Researcher: The binder covers a largely helical surface of a histidine phosphotransferase family protein from Rhodobacterales, where hydrophobic side chains lie among charged ones beside a loop. It is a minibinder with two helices.

Target sequence: MRLAFGAASREQVCSRTEILSILDAVAQGGRLRYGWHVSGDVARLDARVALLAAMCVESALPMGGEIDLRKSGADWEVQTQNNRLTLDPNLWGPLGRNACPDDLSAAQVHFGLLGPMAEEAGRTPQVSHGADWVKIAF

Starting binder: MSLEEEIERLLRLEQFYLRLLDDVREFVERVQASRDVSHEYKAVLRELYPLFVEYVRRKVRRIRRRIRRLRRRLRRRRR

Folding the sequences together gives this model.
Amino acid sequence: MRLAFGAASREQVCSRTEILSILDAVAQGGRLRYGWHVSGDVARLDARVALLAAMCVESALPMGGEIDLRKSGADWEVQTQNNRLTLDPNLWGPLGRNACPDDLSAAQVHFGLLGPMAEEAGRTPQVSHGADWVKIAF
Amino acid sequence: MSLEEEIERLLRLEQFYLRLLDDVREFVERVQASRDVSHEYKAVLRELYPLFVEYVRRKVRRIRRRIRRLRRRLRRRRR
Repeated sequence: MRLAFGAASREQVCSRTEILSILDAVAQGGRLRYGWHVSGDVARLDARVALLAAMCVESALPMGGEIDLRKSGADWEVQTQNNRLTLDPNLWGPLGRNACPDDLSAAQVHFGLLGPMAEEAGRTPQVSHGADWVKIAF
Repeated sequence: MSLEEEIERLLRLEQFYLRLLDDVREFVERVQASRDVSHEYKAVLRELYPLFVEYVRRKVRRIRRRIRRLRRRLRRRRR
């Protein structure tokens, strides 16, 4: 656990292979699929923000679907397009304002943590959506 | 993919959650000690932390049960 992890974690990278193995394990037996469209190694702090954002997007897919994670230059996007999208305004409204929602359950805790953890990585989440899509950019 | 490879993936996932738990704890501790952060922000994180611990503990418990089942299957296949 503590093997050089704490001191070097901010400058450490995650390999594509490591991230894919995590996403494959998370996807087993569920209705969700994860498309990791990012090449090469990424900063560990960025990967954590991306995964937290994916957890938020998961809540919008009660019938399952695919969550796609992309990086273009320094910019990240976590998004889904789905005909059965559900955006709870009590969660997504405050998130779009970079604020913590009220009355979070343990199952929803990632909606409260995304902002603070993104700030630690030097990022500010931006939320946008349409009738059948949602995107978190940072 | 072999049972061994699946177990190794789950062990990495378990370690990911345990490291995330440690990272969030350290982050919350830094925020609570900071003089540059509002009292409201500190209070929000203090409220969120036990919820996060509960979330991670649930995930790790399910991962550990899956690993145990796969290890039993691996032992039966070998002898």

Modeller: All structures and effects on binding here are a prediction model's presumably reasonable guesses, not measurements. Each trial mutates the reference, meaning the best binder so far, and is compared with it.

Researcher: What does p.Phe52Asn do in helix 2?

Modeller: It outperforms the starting design in silico and becomes the reference. The phenylalanine rests against target Val109 and Leu113, which the smaller asparagine only grazes. Other contacts rearrange: binder Val24 reaches target Leu113, for example, and binder Arg12 pairs with target Asp24. Removing the ring may let the helices settle differently.

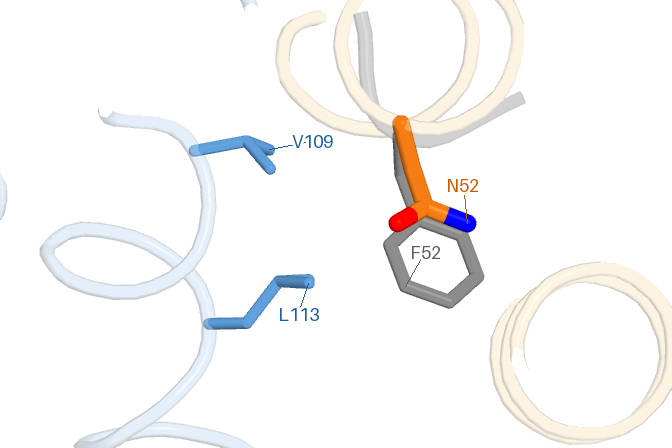
The p.Phe52Asn site beside target Val109 and Leu113, with the old side chain gray, the new one orange and target residues blue. Only one of the repeated predictions is pictured each time, with dashes for its possible hydrogen bonds; the text counts only contacts that most of the models share.

Researcher: And p.Glu26Leu with p.Leu48Gln?

Modeller: That pair underperforms badly in silico. Glu26, in helix 1, has no consistent partner, whereas Leu48, in helix 2, sits against target Cys100, Gly112 and Leu113. A polar amide plausibly suits that patch poorly, but the variant cannot be placed reliably, and neither mutation is tested alone.

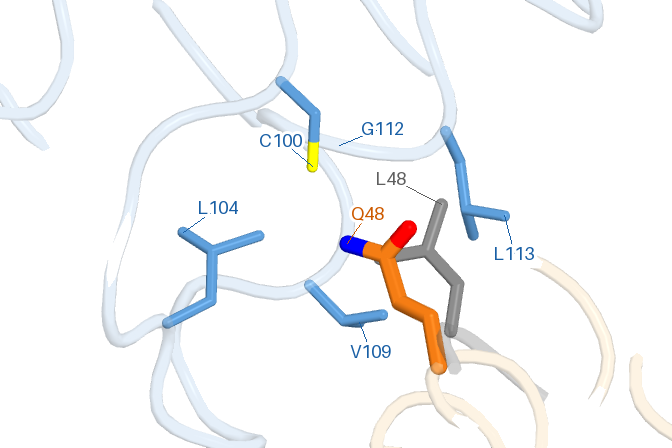
The p.Leu48Gln variant laid onto the earlier pose, with target Cys100, Leu104, Val109, Gly112 and Leu113.

Researcher: How about p.Arg9Asp and p.Leu10Asn, early in helix 1?

Modeller: Together they are predicted to stabilize the complex greatly, and both are carried forward. The old side chains only skim the target. Now Asp9 hydrogen-bonds to target Ser21, despite the like charge of target Asp24 nearby, and Asn10 brushes target Ala25. The pose shifts, moving binder Phe16 off target Val26 and onto Leu51 and Met55. The benefit could come from either mutation or from the repositioning they produce together.

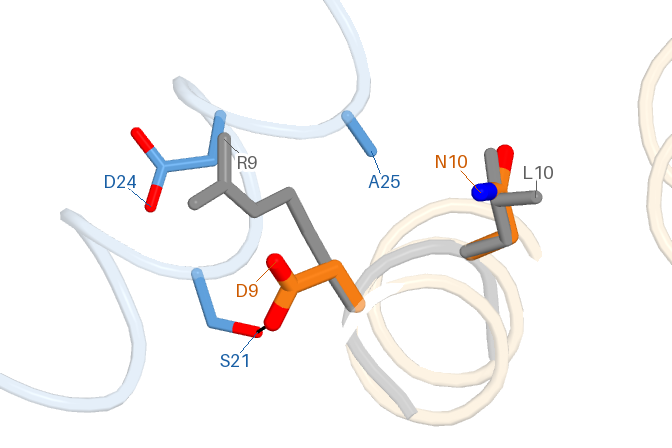
The p.Arg9Asp and p.Leu10Asn sites near target Ser21, Asp24 and Ala25, with the old binder laid onto the new pose.

Researcher: What follows from p.Asp9Asn plus p.Asn52Gly?

Modeller: A large predicted destabilization. Asn9 keeps the hydrogen bond to target Ser21 and removes the like-charge pairing, which looks harmless. Glycine loses the contact that Asn52 now makes with target Leu113, and it tends to weaken helices. That makes it my suspect, though this trial cannot separate the two.

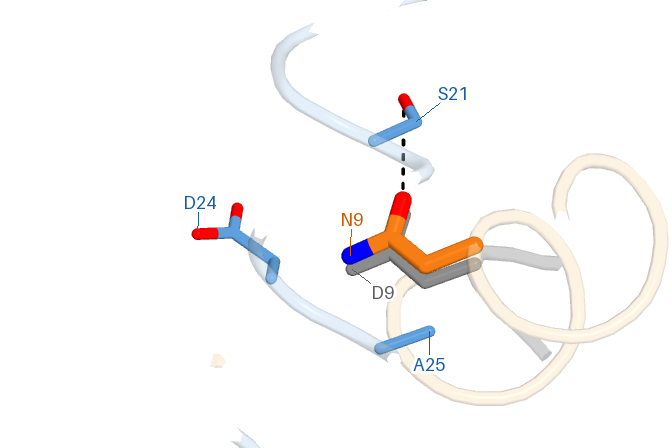
The p.Asp9Asn site with target Ser21, Asp24 and Ala25.

Researcher: What about p.Arg19Gln in helix 1?

Modeller: It ties with the reference in silico and is not kept. Arginine forms a salt bridge with target Glu18 but also lies against the positive target Arg44; glutamine merely grazes target Phe5. The lost attraction and the relieved repulsion may cancel.

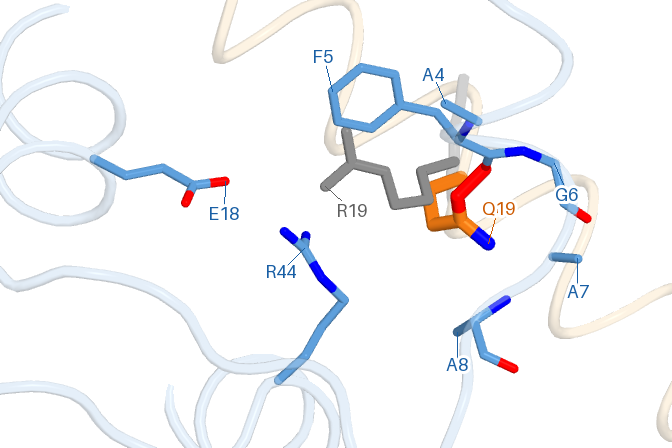
The p.Arg19Gln site, with target residues including Phe5, Glu18 and Arg44.

Researcher: And p.Asp22Gln with p.Glu26Pro, further along that helix?

Modeller: The variant is predicted to destabilize the complex severely. Neither original residue holds a steady target contact, and no dependable binding arrangement emerges, so contacts offer no explanation. Proline lacks the backbone hydrogen that a helix needs and may distort this one.

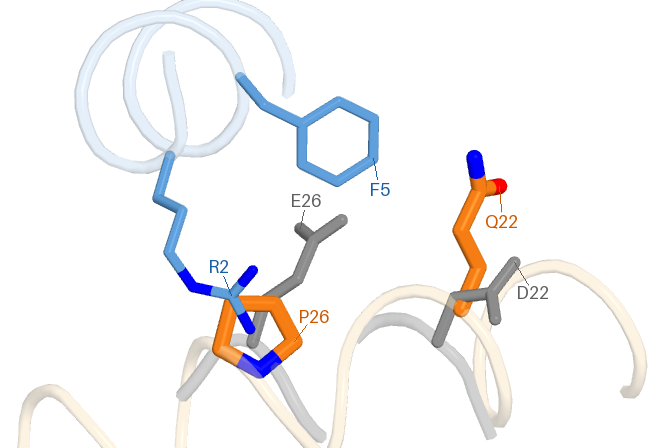
The p.Asp22Gln and p.Glu26Pro sites with target Arg2 and Phe5.

Researcher: How does p.Tyr41Phe fare in helix 2?

Modeller: In silico it underperforms by a wide margin. Both rings lie against target Pro116, but only tyrosine hydrogen-bonds to target Glu119. Since the mutation removes just the hydroxyl, that bond probably matters in this reference.

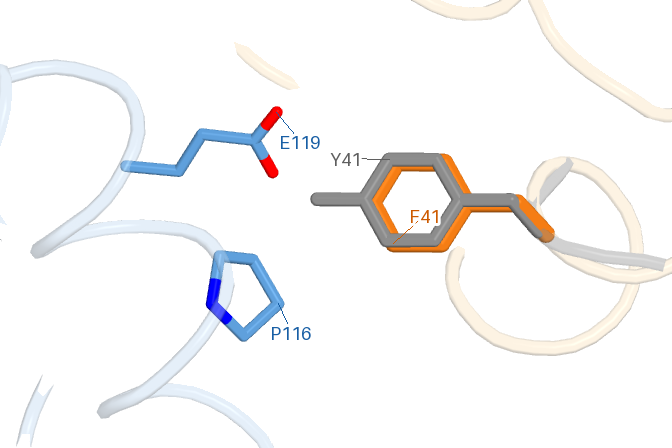
The p.Tyr41Phe site with target Pro116 and Glu119.

Researcher: What happens with p.Arg30Trp, late in helix 1?

Modeller: Strong destabilization is predicted. The salt bridge to target Glu120 disappears, and tryptophan leans on target Phe5 instead. Aromatic contact apparently cannot replace the charge pairing here.

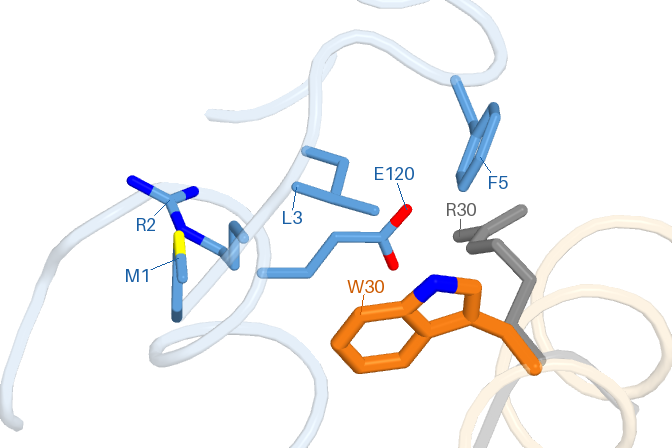
The p.Arg30Trp site, with target residues including Phe5 and Glu120.

Researcher: And p.Glu8Gln, near that helix's beginning?

Modeller: Predicted stability is essentially unchanged, so Glu8 stays. Either side chain only brushes target Ser21, suggesting that this charge contributes little to the interface.

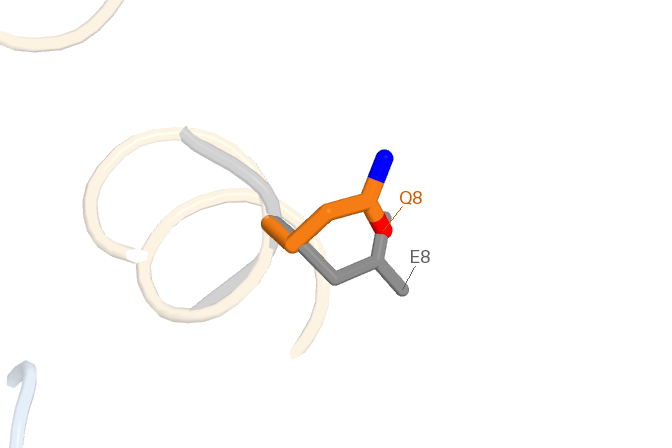
The p.Glu8Gln site, with no target residue close enough to draw.

Researcher: What about p.Asn52Tyr with p.Glu54Met in helix 2?

Modeller: They underperform heavily in silico. In the reference, Asn52 meets target Leu113 and Glu54 meets target Ala106; the variant has no trustworthy placement. An aromatic ring may fit poorly at position 52, as the first trial suggests, but the methionine could also contribute.

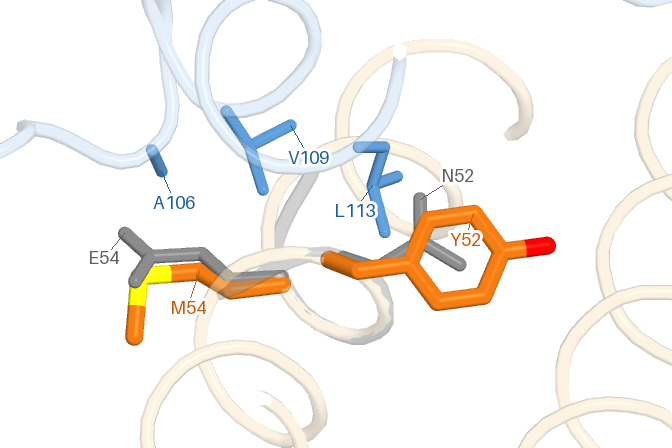
The p.Asn52Tyr and p.Glu54Met sites with target Ala106, Val109 and Leu113.

Researcher: And p.Tyr41Leu combined with p.Asn52Phe?

Modeller: This is predicted to destabilize the complex greatly. Leu41 still touches target Pro116 but cannot hydrogen-bond to target Glu119. Phe52 covers target Val109 and Leu113, yet binder Phe16 and Tyr17 lose target Met55. Both mutations echo earlier unfavorable choices, though their shares here are unknown. More contact at one position can accompany less elsewhere.

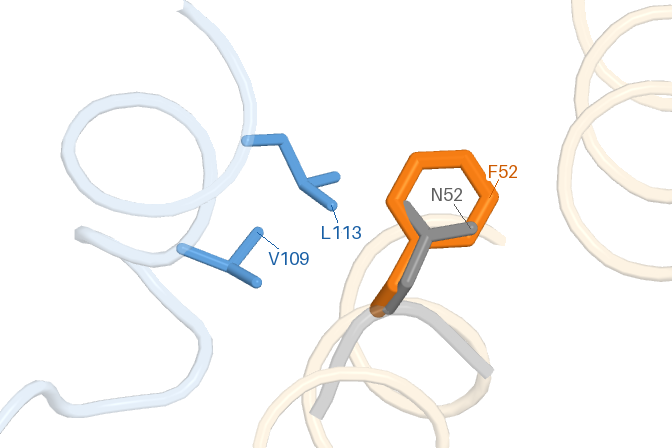
The p.Asn52Phe site with target Val109 and Leu113.

Researcher: What do p.Phe16Trp and p.Glu47Arg do, one in each helix?

Modeller: They outperform the reference in silico, and both are adopted. Tryptophan keeps phenylalanine's contacts with target Ile22 and Leu51, though not Met55. Glu47 has no steady partner, while Arg47 lightly touches the target loop around Asp103. Binder Glu26 also gains a salt bridge to target Arg2. The broader ring may fill its hydrophobic site better, but this trial alone cannot assign credit.

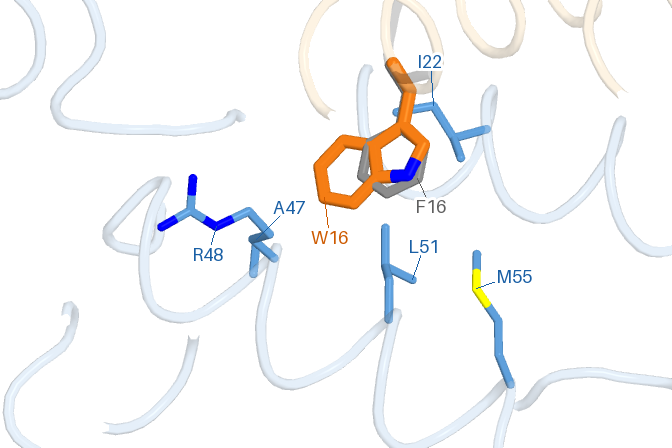
The p.Phe16Trp site with target Ile22, Ala47, Arg48, Leu51 and Met55.

Researcher: How about p.Glu6Met in helix 1?

Modeller: It comes out level in silico, leaving the reference in place. A hydrogen bond to target Gln28 gives way to packing against the same residue, so that bond seems dispensable.

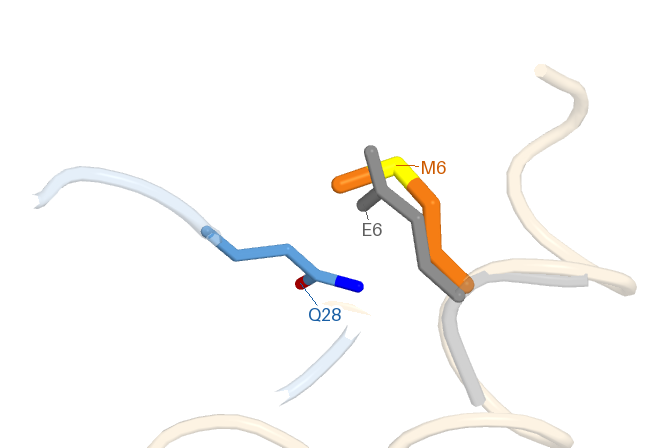
The p.Glu6Met site with target Gln28.

Researcher: What if p.Glu6Met and p.Arg19Gln come together?

Modeller: No appreciable change is predicted, and neither is retained. Met6 loses the hydrogen bond and only skims target Gln28, while Gln19 removes a positive charge beside target Arg44. The result agrees with their separate trials.

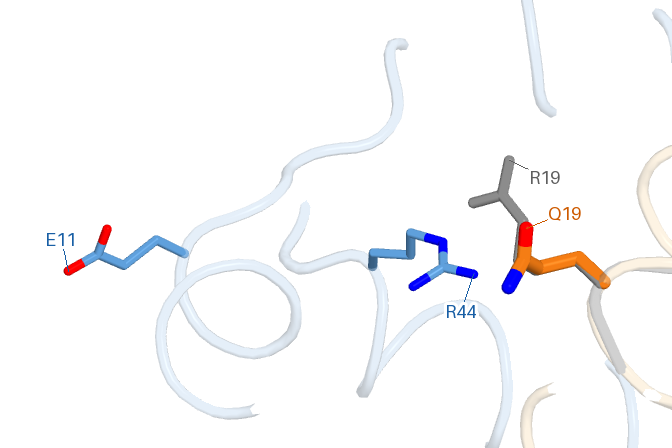
The p.Arg19Gln site with target Glu11 and Arg44.

Researcher: And p.Arg12Val, also in helix 1?

Modeller: It matches the reference in silico without replacing it. Arginine lies against target Glu18, whereas valine meets target Ser21 and Ile22, apparently an even exchange.

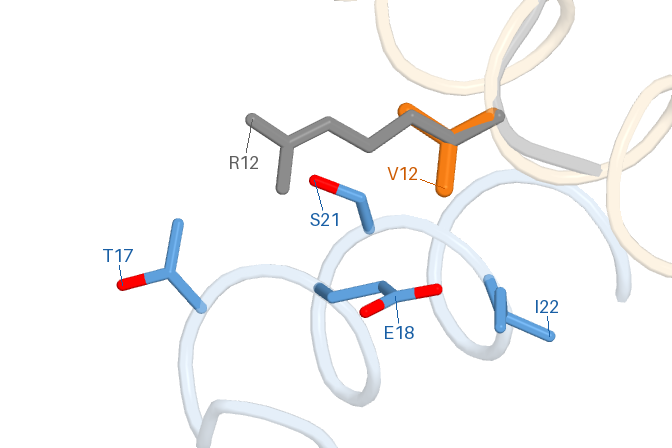
The p.Arg12Val site with target Thr17, Glu18, Ser21 and Ile22.

Researcher: What comes of p.Leu11Gln with p.Val44Gln?

Modeller: The modelled complex is about as stable as before, so the reference stands. Position 11, in helix 1, has no lasting target contact either way. In helix 2, glutamine touches target Cys100 as valine does, which may explain why polarity is tolerated there.

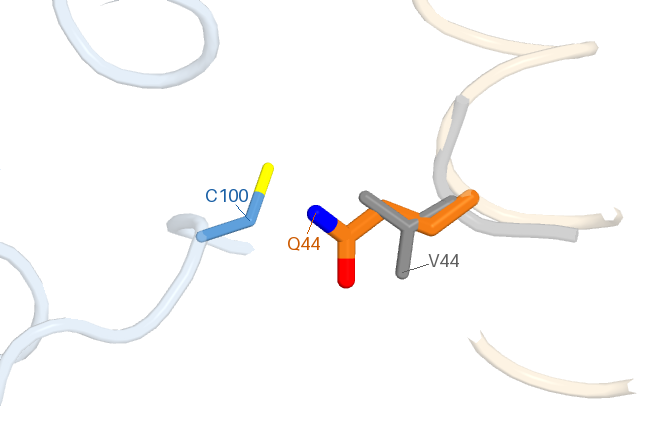
The p.Val44Gln site with target Cys100.

Researcher: And p.Arg47Glu with p.Leu70Gly in helix 2?

Modeller: They are neutral in silico and are not adopted. Arg47's faint contact with the target loop disappears, as does Leu70's with target Gln28. Restoring Glu47 at no evident cost suggests that Trp16 drives the earlier gain, although the accompanying glycine leaves some doubt.

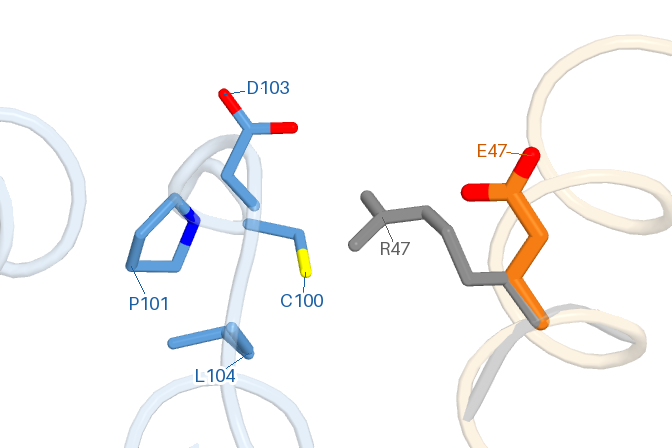
The p.Arg47Glu site with target Cys100, Pro101, Asp103 and Leu104.

Researcher: Which design is best overall?

Modeller: The one carrying p.Arg9Asp, p.Leu10Asn, p.Phe16Trp, p.Glu47Arg and p.Phe52Asn. It far outperforms the start in silico, with a confidently predicted interface.

Final binder: MSLEEEIEDNLRLEQWYLRLLDDVREFVERVQASRDVSHEYKAVLRRLYPLNVEYVRRKVRRIRRRIRRLRRRLRRRRR

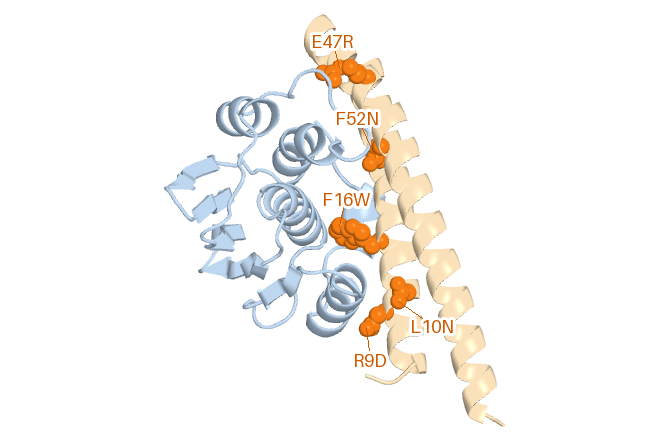
The whole final complex, with the target pale blue, the binder pale orange and side chains that differ from the start as orange spheres.

Researcher: So what does this target want from a binder?

Modeller: The predictions favor a hydrophobic face spread over both helices. In helix 1, binder Leu13 covers target Ala25 and Val26, a large aromatic at position 16 meets target Ile22 and Leu51, and binder Phe27 meets target Pro116 and Met117. In helix 2, leucines 45, 48 and 51 cover the target's Pro116, Cys100 and Val109 regions. Most of these assignments rest on modelled contacts alone.

Around that face, they favor matched polar groups: binder Arg30 opposite target Glu120, binder Asp23 opposite target Arg44 and Arg48, and the binder's Asp9 and Asn10 hydrogen-bonding to target Ser21 and Gln28. Tyrosine is preferred at binder position 41, although its bond to target Glu119 is not among the final design's steady contacts. Position 52 does best with the modestly sized asparagine, while positions 6, 8, 11, 12, 19, 44, 47 and 70 appear to tolerate the substitutions tried.

The predictions argue against removing the hydroxyl at 41, trading arginine for tryptophan at 30, or placing an aromatic ring at 52. Less certainly, because the evidence comes from paired mutations, they also discourage proline at 26, glycine at 52 and a polar side chain at 48.